Our target is the bacterial hydrogenase assembly protein HypC.

Target sequence: MCLAVPMEVKKITDNWAVVEYEGTRREVRLDLVDPKPEVGDYVIIHAGFALHRIDEEEAKENLKYWKEILNKDI

Starting minibinder sequence: SSLMDEVVEFGEEMYRKVAENYDNPELIEKAGDHLAYLKALKNGQKVPKSSLSPEDSRIFFEVYKELKGKYSKKAAIKFQINFF

The two are predicted to dock like this:
């Protein structure tokens, strides 16, 4: 199952990045995302690849709807 | 629910765009399989979802970006979560 939650880019090395959500880190490939993200950007990940870059404001909005859809309140 | 109605409509348009714009029977079949999953989910069925390769995910995500503005933000995100 692909993870749809936006994750923050913490480190970039060549065509891969370390990304983080709530303290959990993953390594993802950057080969498929355009424009290429910078550290501090957020990305949507599918199948171990970043597919879409979003800024922090957009990530907050995306997370809001994500949480509403999963019915994770309080 | 009306939200899942909208999600299925999104999936139908995704399938149509893929079928119209890509001469790739395997990709079209994948889009159809994932549309069928959305329909099952709408009907309260818990069925396994097949995986997408990174390359297929990239193509579907490009079509997703083109289409998402036609739908509510909630529906677009719910579609993304369940189609991919």
């Amino acid at each position: 199952m692909c993870l749809a939650v936006p994750m923050e880019v913490k480190k970039i090395t060549d065509n891969w990045a370390v990304v983080e959500y709530e303290g959990t880190r993953r390594e993802v490939r950057l080969d498929l995302v355009d424009p290429k993200p910078e550290v501090g950007d957020y990305v949507i990940i599918h199948a171990g690849f970043a597919l879409h870059r979003i800024d922090e404001e957009e990530a907050k909005e995306n997370l809001k709807y994500w949480k509403e859809i999963l019915n994770k309140d309080i | 629910s009306s939200l899942m109605d909208e999600v299925v409509e999104f999936g139908e348009e995704m399938y149509r765009k893929v079928a119209e714009n890509y001469d790739n029977p395997e990709l079209i079949e994948k889009a159809g399989d994932h549309l069928a999953y959305l329909k099952a989910l709408k009907n309260g069925q818990k069925v396994p979802k097949s995986s997408l390769s990174p390359e297929d995910s990239r193509i579907f995500f490009e079509v997703y970006k083109e289409l998402k503005g036609k739908y509510s933000k909630k529906a677009a995100i719910k579609f993304q979560i369940n189609f991919f």

Nothing here rests on a binding measurement: every structure and every effect is a prediction.

Let's begin with K73R, in the binder's fourth helix, where Lys73 lies against the target's Tyr65 and forms a salt bridge with its Glu61. In the model, this variant looks like neither a better nor a worse binder than the start. Arginine keeps Tyr65 but lets go of Glu61, while the binder's Lys78 pairs with the target's Asp73, perhaps compensating. The starting sequence remains our working design.

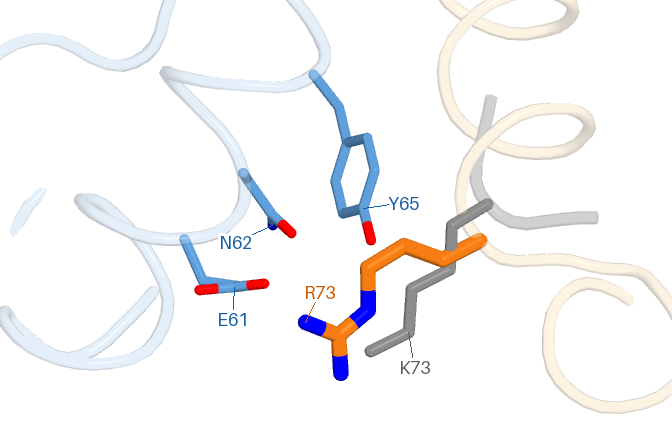
K73R, with the old side chain in gray, the new one in orange and the target's Glu61, Asn62 and Tyr65 in blue. The close-ups each come from a single predicted structure, whose polar contacts are dashed; the description keeps to bonds found in a majority of the models.

F84Y adds a hydroxyl to the binder's terminal phenylalanine, which rests on the target's His46. The predicted grip is looser than before. No reliable bound arrangement emerges, so we can only guess that the hydroxyl is hard to accommodate.

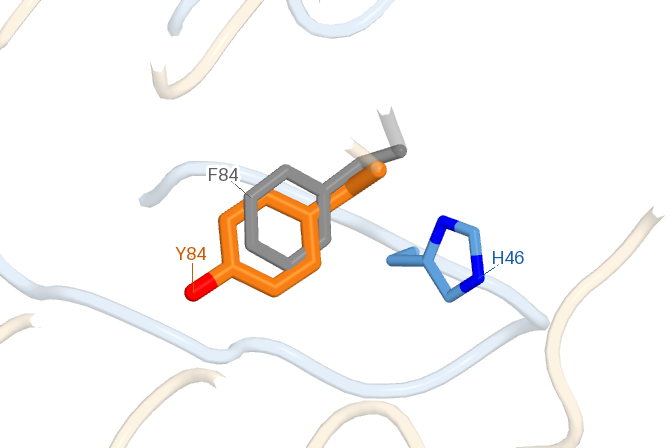
F84Y beside the target's His46.

K73E reverses the charge of the lysine touching the target's Glu61 and Tyr65. Binding drops, according to the model, and the docking becomes uncertain. Repulsion from Glu61 is a plausible cause.

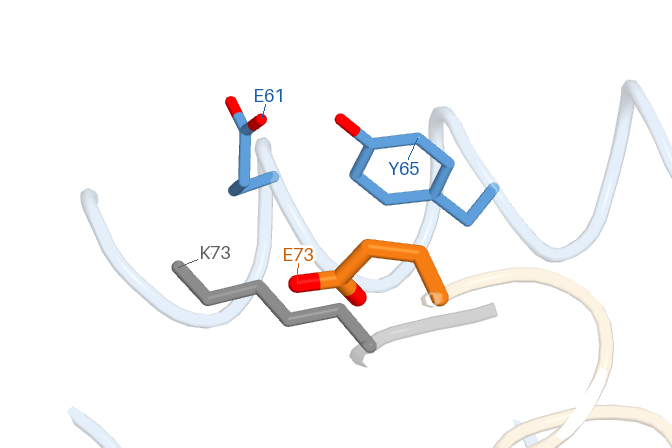
K73E with the target's Glu61 and Tyr65.

What about K73N, a short, neutral amide in place of that same lysine? It is predicted to bind more loosely, again without a dependable placement. Since arginine is tolerated, a long, positive side chain seems to matter more than the particular salt bridge.

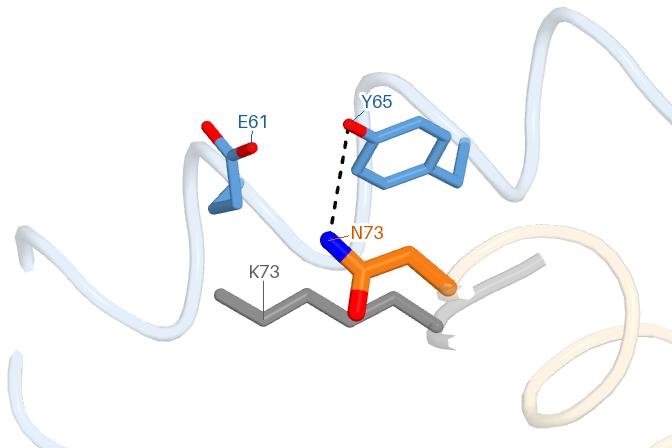
K73N with the target's Glu61 and Tyr65.

Further along the helix, Q80L replaces a glutamine that only grazes the target's Ala4, Ile44 and His46. This looks like a worse binder in the prediction, with no trustworthy complex to inspect. Hydrophobic neighbours evidently need not make a site welcoming to leucine.

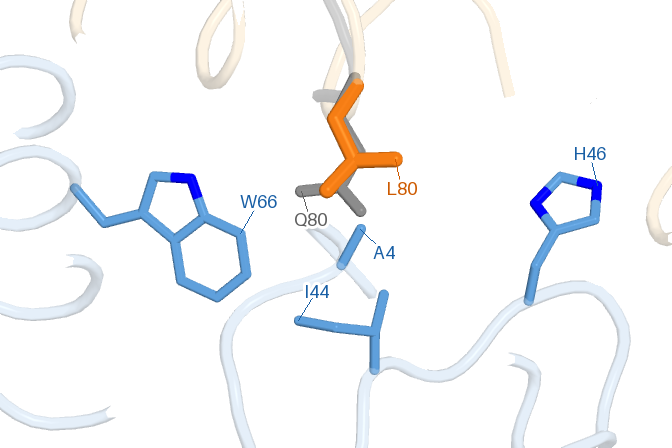
Q80L among the target's Ala4, Ile44, His46 and Trp66.

I81L reshapes an isoleucine nestled against Trp66 and Ile69 on the target's helix. The modelled grip loosens, and the binder's position is unresolved. Leucine is the same size but branches further out, so shape may matter here.

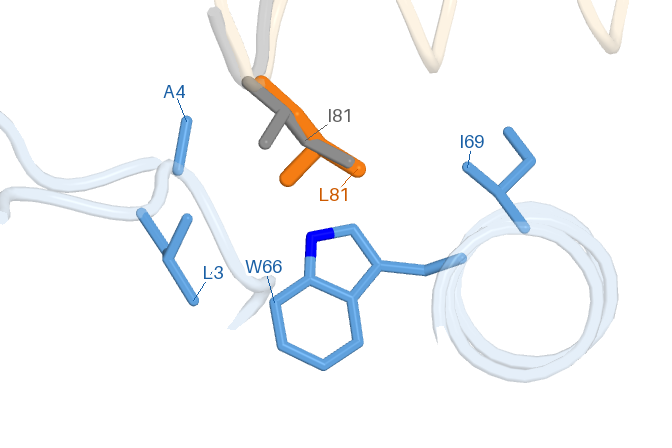
I81L with the target's Leu3, Ala4, Trp66 and Ile69.

With Q80W, a large aromatic replaces the glutamine skimming the target's Ala4, Ile44 and His46. Predicted binding falls, and no convincing complex forms. Taken with leucine, this suggests that the site prefers a flexible, polar residue.

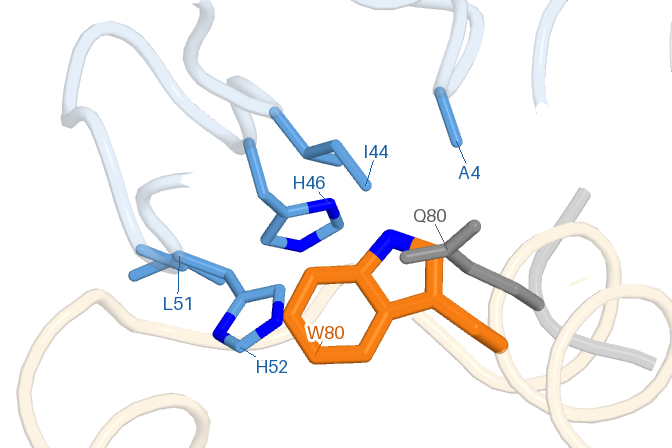
Q80W among the target's Ala4, Ile44, His46, Leu51 and His52.

Now to the binder's third helix and S57D, where serine brushes the target's His46 and Leu51. The variant is expected to bind more loosely than the working design. Its placement is unreliable, but a larger, charged group could be awkward so near the target's strands.

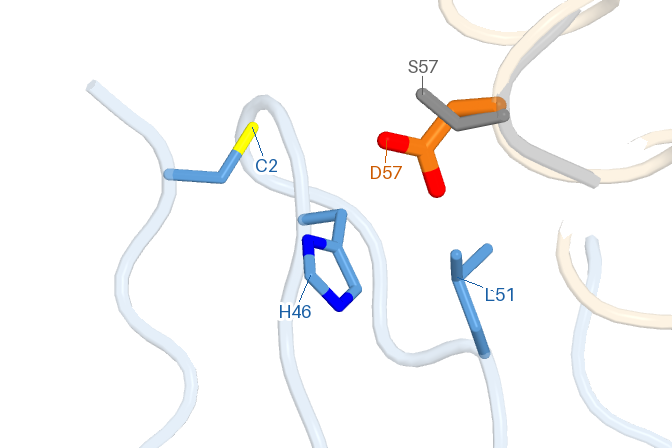
S57D laid onto the earlier design's pose, with the target's Cys2, His46 and Leu51.

Back in the fourth helix, K74I replaces a lysine that touches the target's Tyr65 and makes a salt bridge with its Glu68. The model sees a far better binder. Isoleucine gives up the charge pair but packs against Tyr65, Glu68 and now Ile69. The binder's Lys78 also settles against the target's Ile74, hydrogen bonding to its backbone. Extending the hydrophobic contact along the target's helix probably outweighs an exposed salt bridge. This becomes the working design.

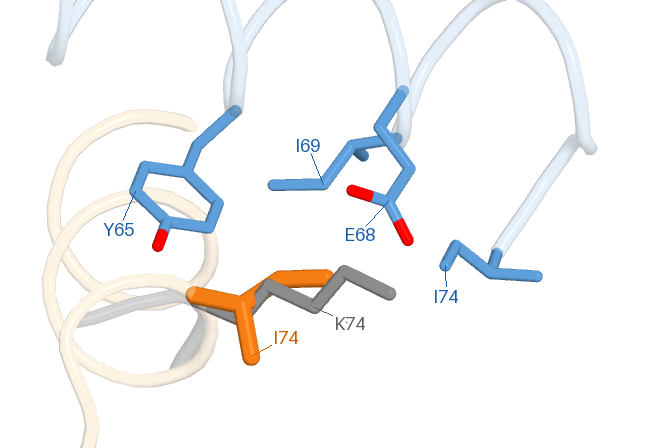
K74I with the target's Tyr65, Glu68, Ile69 and Ile74.

K78I makes the same exchange one turn along, at the lysine that lies on the target's Ile69 and Ile74 and bonds to the latter's backbone. The predicted grip is far looser, with no credible docking. Isoleucine lacks both lysine's reach and its hydrogen-bonding tip, which may explain the loss.

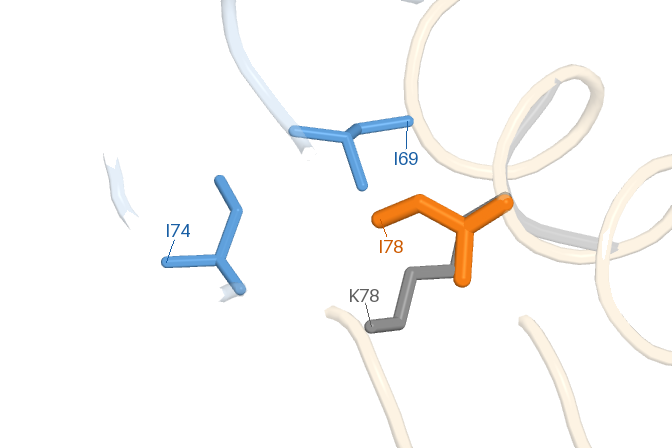
K78I laid onto the earlier design's pose, with the target's Ile69 and Ile74.

I77V trims a carbon from the binder's isoleucine facing the target's Asn62, Tyr65, Trp66 and Ile69. Binding holds steady in the model. Valine loses Asn62 but retains the hydrophobic partners, which are presumably the important ones. We keep isoleucine.

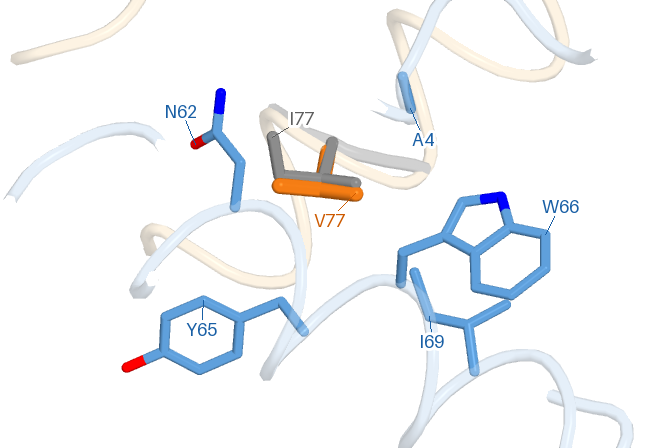
I77V with the target's Ala4, Asn62, Tyr65, Trp66 and Ile69.

Consider S57A, which removes a hydroxyl that, in the working design, hydrogen bonds to the target's His46. This variant is predicted to bind more tightly. Alanine still rests on His46, and the binder's Leu52 now joins it. Given the aspartate result, a small side chain probably allows a closer fit, and alanine also suits a helix. We carry it forward.

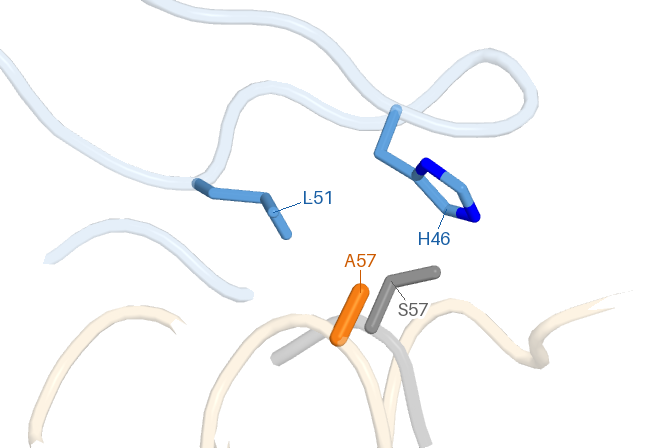
S57A with the target's His46 and Leu51.

K78I and I81L come together now, replacing the lysine that holds the target's Ile69 and Ile74 and the isoleucine against its Trp66 and Ile69. The pair looks like a far worse binder in the model, which cannot place it with confidence. Each mutation was unfavorable alone, and neither appears to rescue the other.

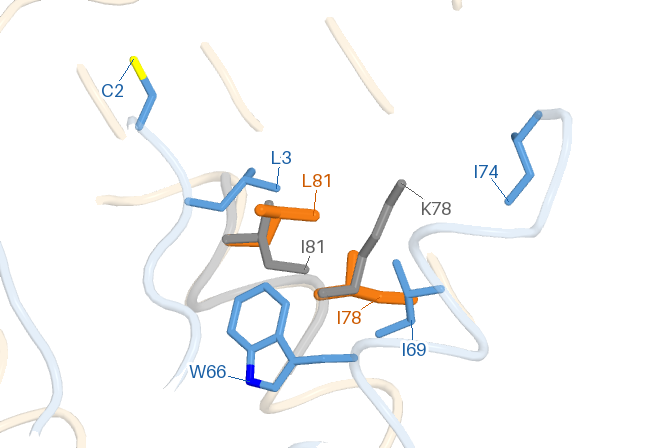
K78I and I81L with the target's Cys2, Leu3, Trp66, Ile69 and Ile74.

R58K and F61Q both change the third helix, where Arg58 leans on the target's Leu32 and Phe61 on its Ile44 and His52. The predicted grip tightens. Lysine touches the target's Leu32 and Leu51 and hydrogen bonds to both backbones, while glutamine lies against Leu51 and His52. Meanwhile, the binder's Lys73 loses its salt bridge to the target's Glu61. Polar side chains may suit this stretch of loop and strand, but we cannot apportion the credit. Both mutations enter the working design.

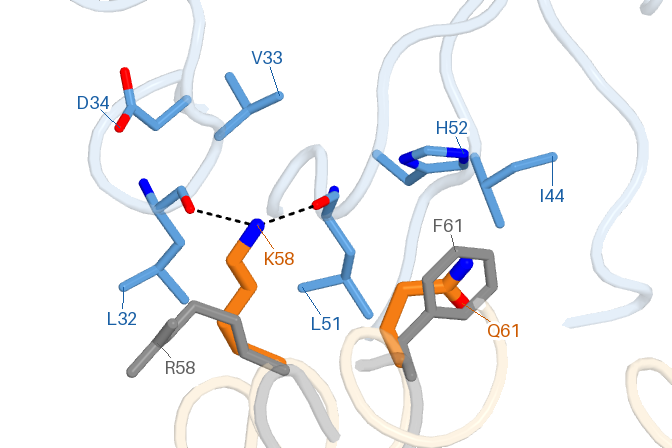
R58K and F61Q with the target's Leu32, Val33, Asp34, Ile44, Leu51 and His52.

K65N shortens and neutralizes a binder lysine resting on the target's His52. Modelled binding rises. Asparagine keeps that contact and adds a hydrogen bond, so its amide probably sits at a better distance from the histidine. We keep this mutation too.

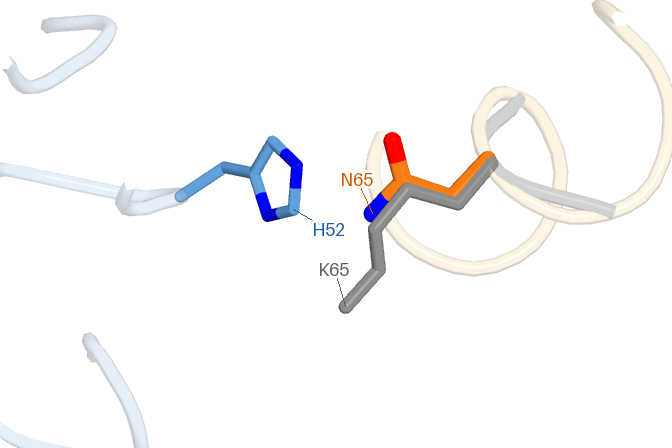
K65N beside the target's His52.

Q80I puts a branched hydrophobe in place of the glutamine, which now packs against the target's Ala4. The prediction is for looser binding. Isoleucine also touches Ala4, so the contacts don't explain the loss, though it agrees with leucine and tryptophan. Glutamine stays.

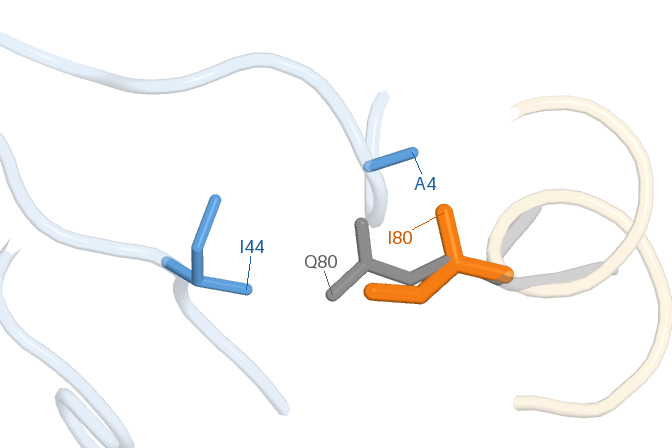
Q80I with the target's Ala4 and Ile44.

The best design overall therefore carries S57A, R58K, F61Q, K65N and K74I. It is predicted to bind far better than the start, through a confidently modelled interface.

Final sequence: SSLMDEVVEFGEEMYRKVAENYDNPELIEKAGDHLAYLKALKNGQKVPKSSLSPEDAKIFQEVYNELKGKYSKIAAIKFQINFF

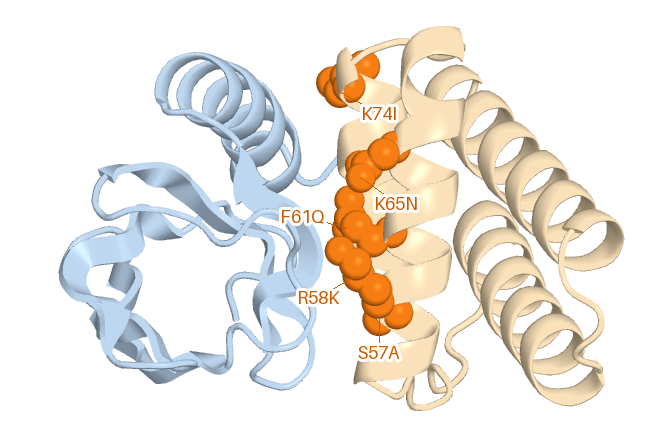
The final complex, with the target pale blue, the binder pale orange and side chains that differ from the start as orange spheres.

So what does HypC want from a binder? Along its helical patch of Tyr65, Trp66 and Ile69, the predictions favor branched hydrophobic side chains: isoleucine at binder positions 74 and 81, and isoleucine or valine at 77. Beside these, they favor a long, positive residue at 73 and a lysine at 78 that reaches the backbone of the target's Ile74.

Against the target's strands and neighbouring loop, they favor small size and well-placed polar groups: alanine at binder position 57 against His46, lysine at 58 together with glutamine at 61 near Leu32, Leu51 and His52, and asparagine at 65 bonding to His52.

They disfavor aspartate at binder position 57, glutamate or asparagine at 73, isoleucine at 78, leucine at 81, tyrosine at 84, and hydrophobic replacements for Gln80. Added hydrophobicity is favored where it extends the patch on the target's helix without sacrificing a backbone hydrogen bond.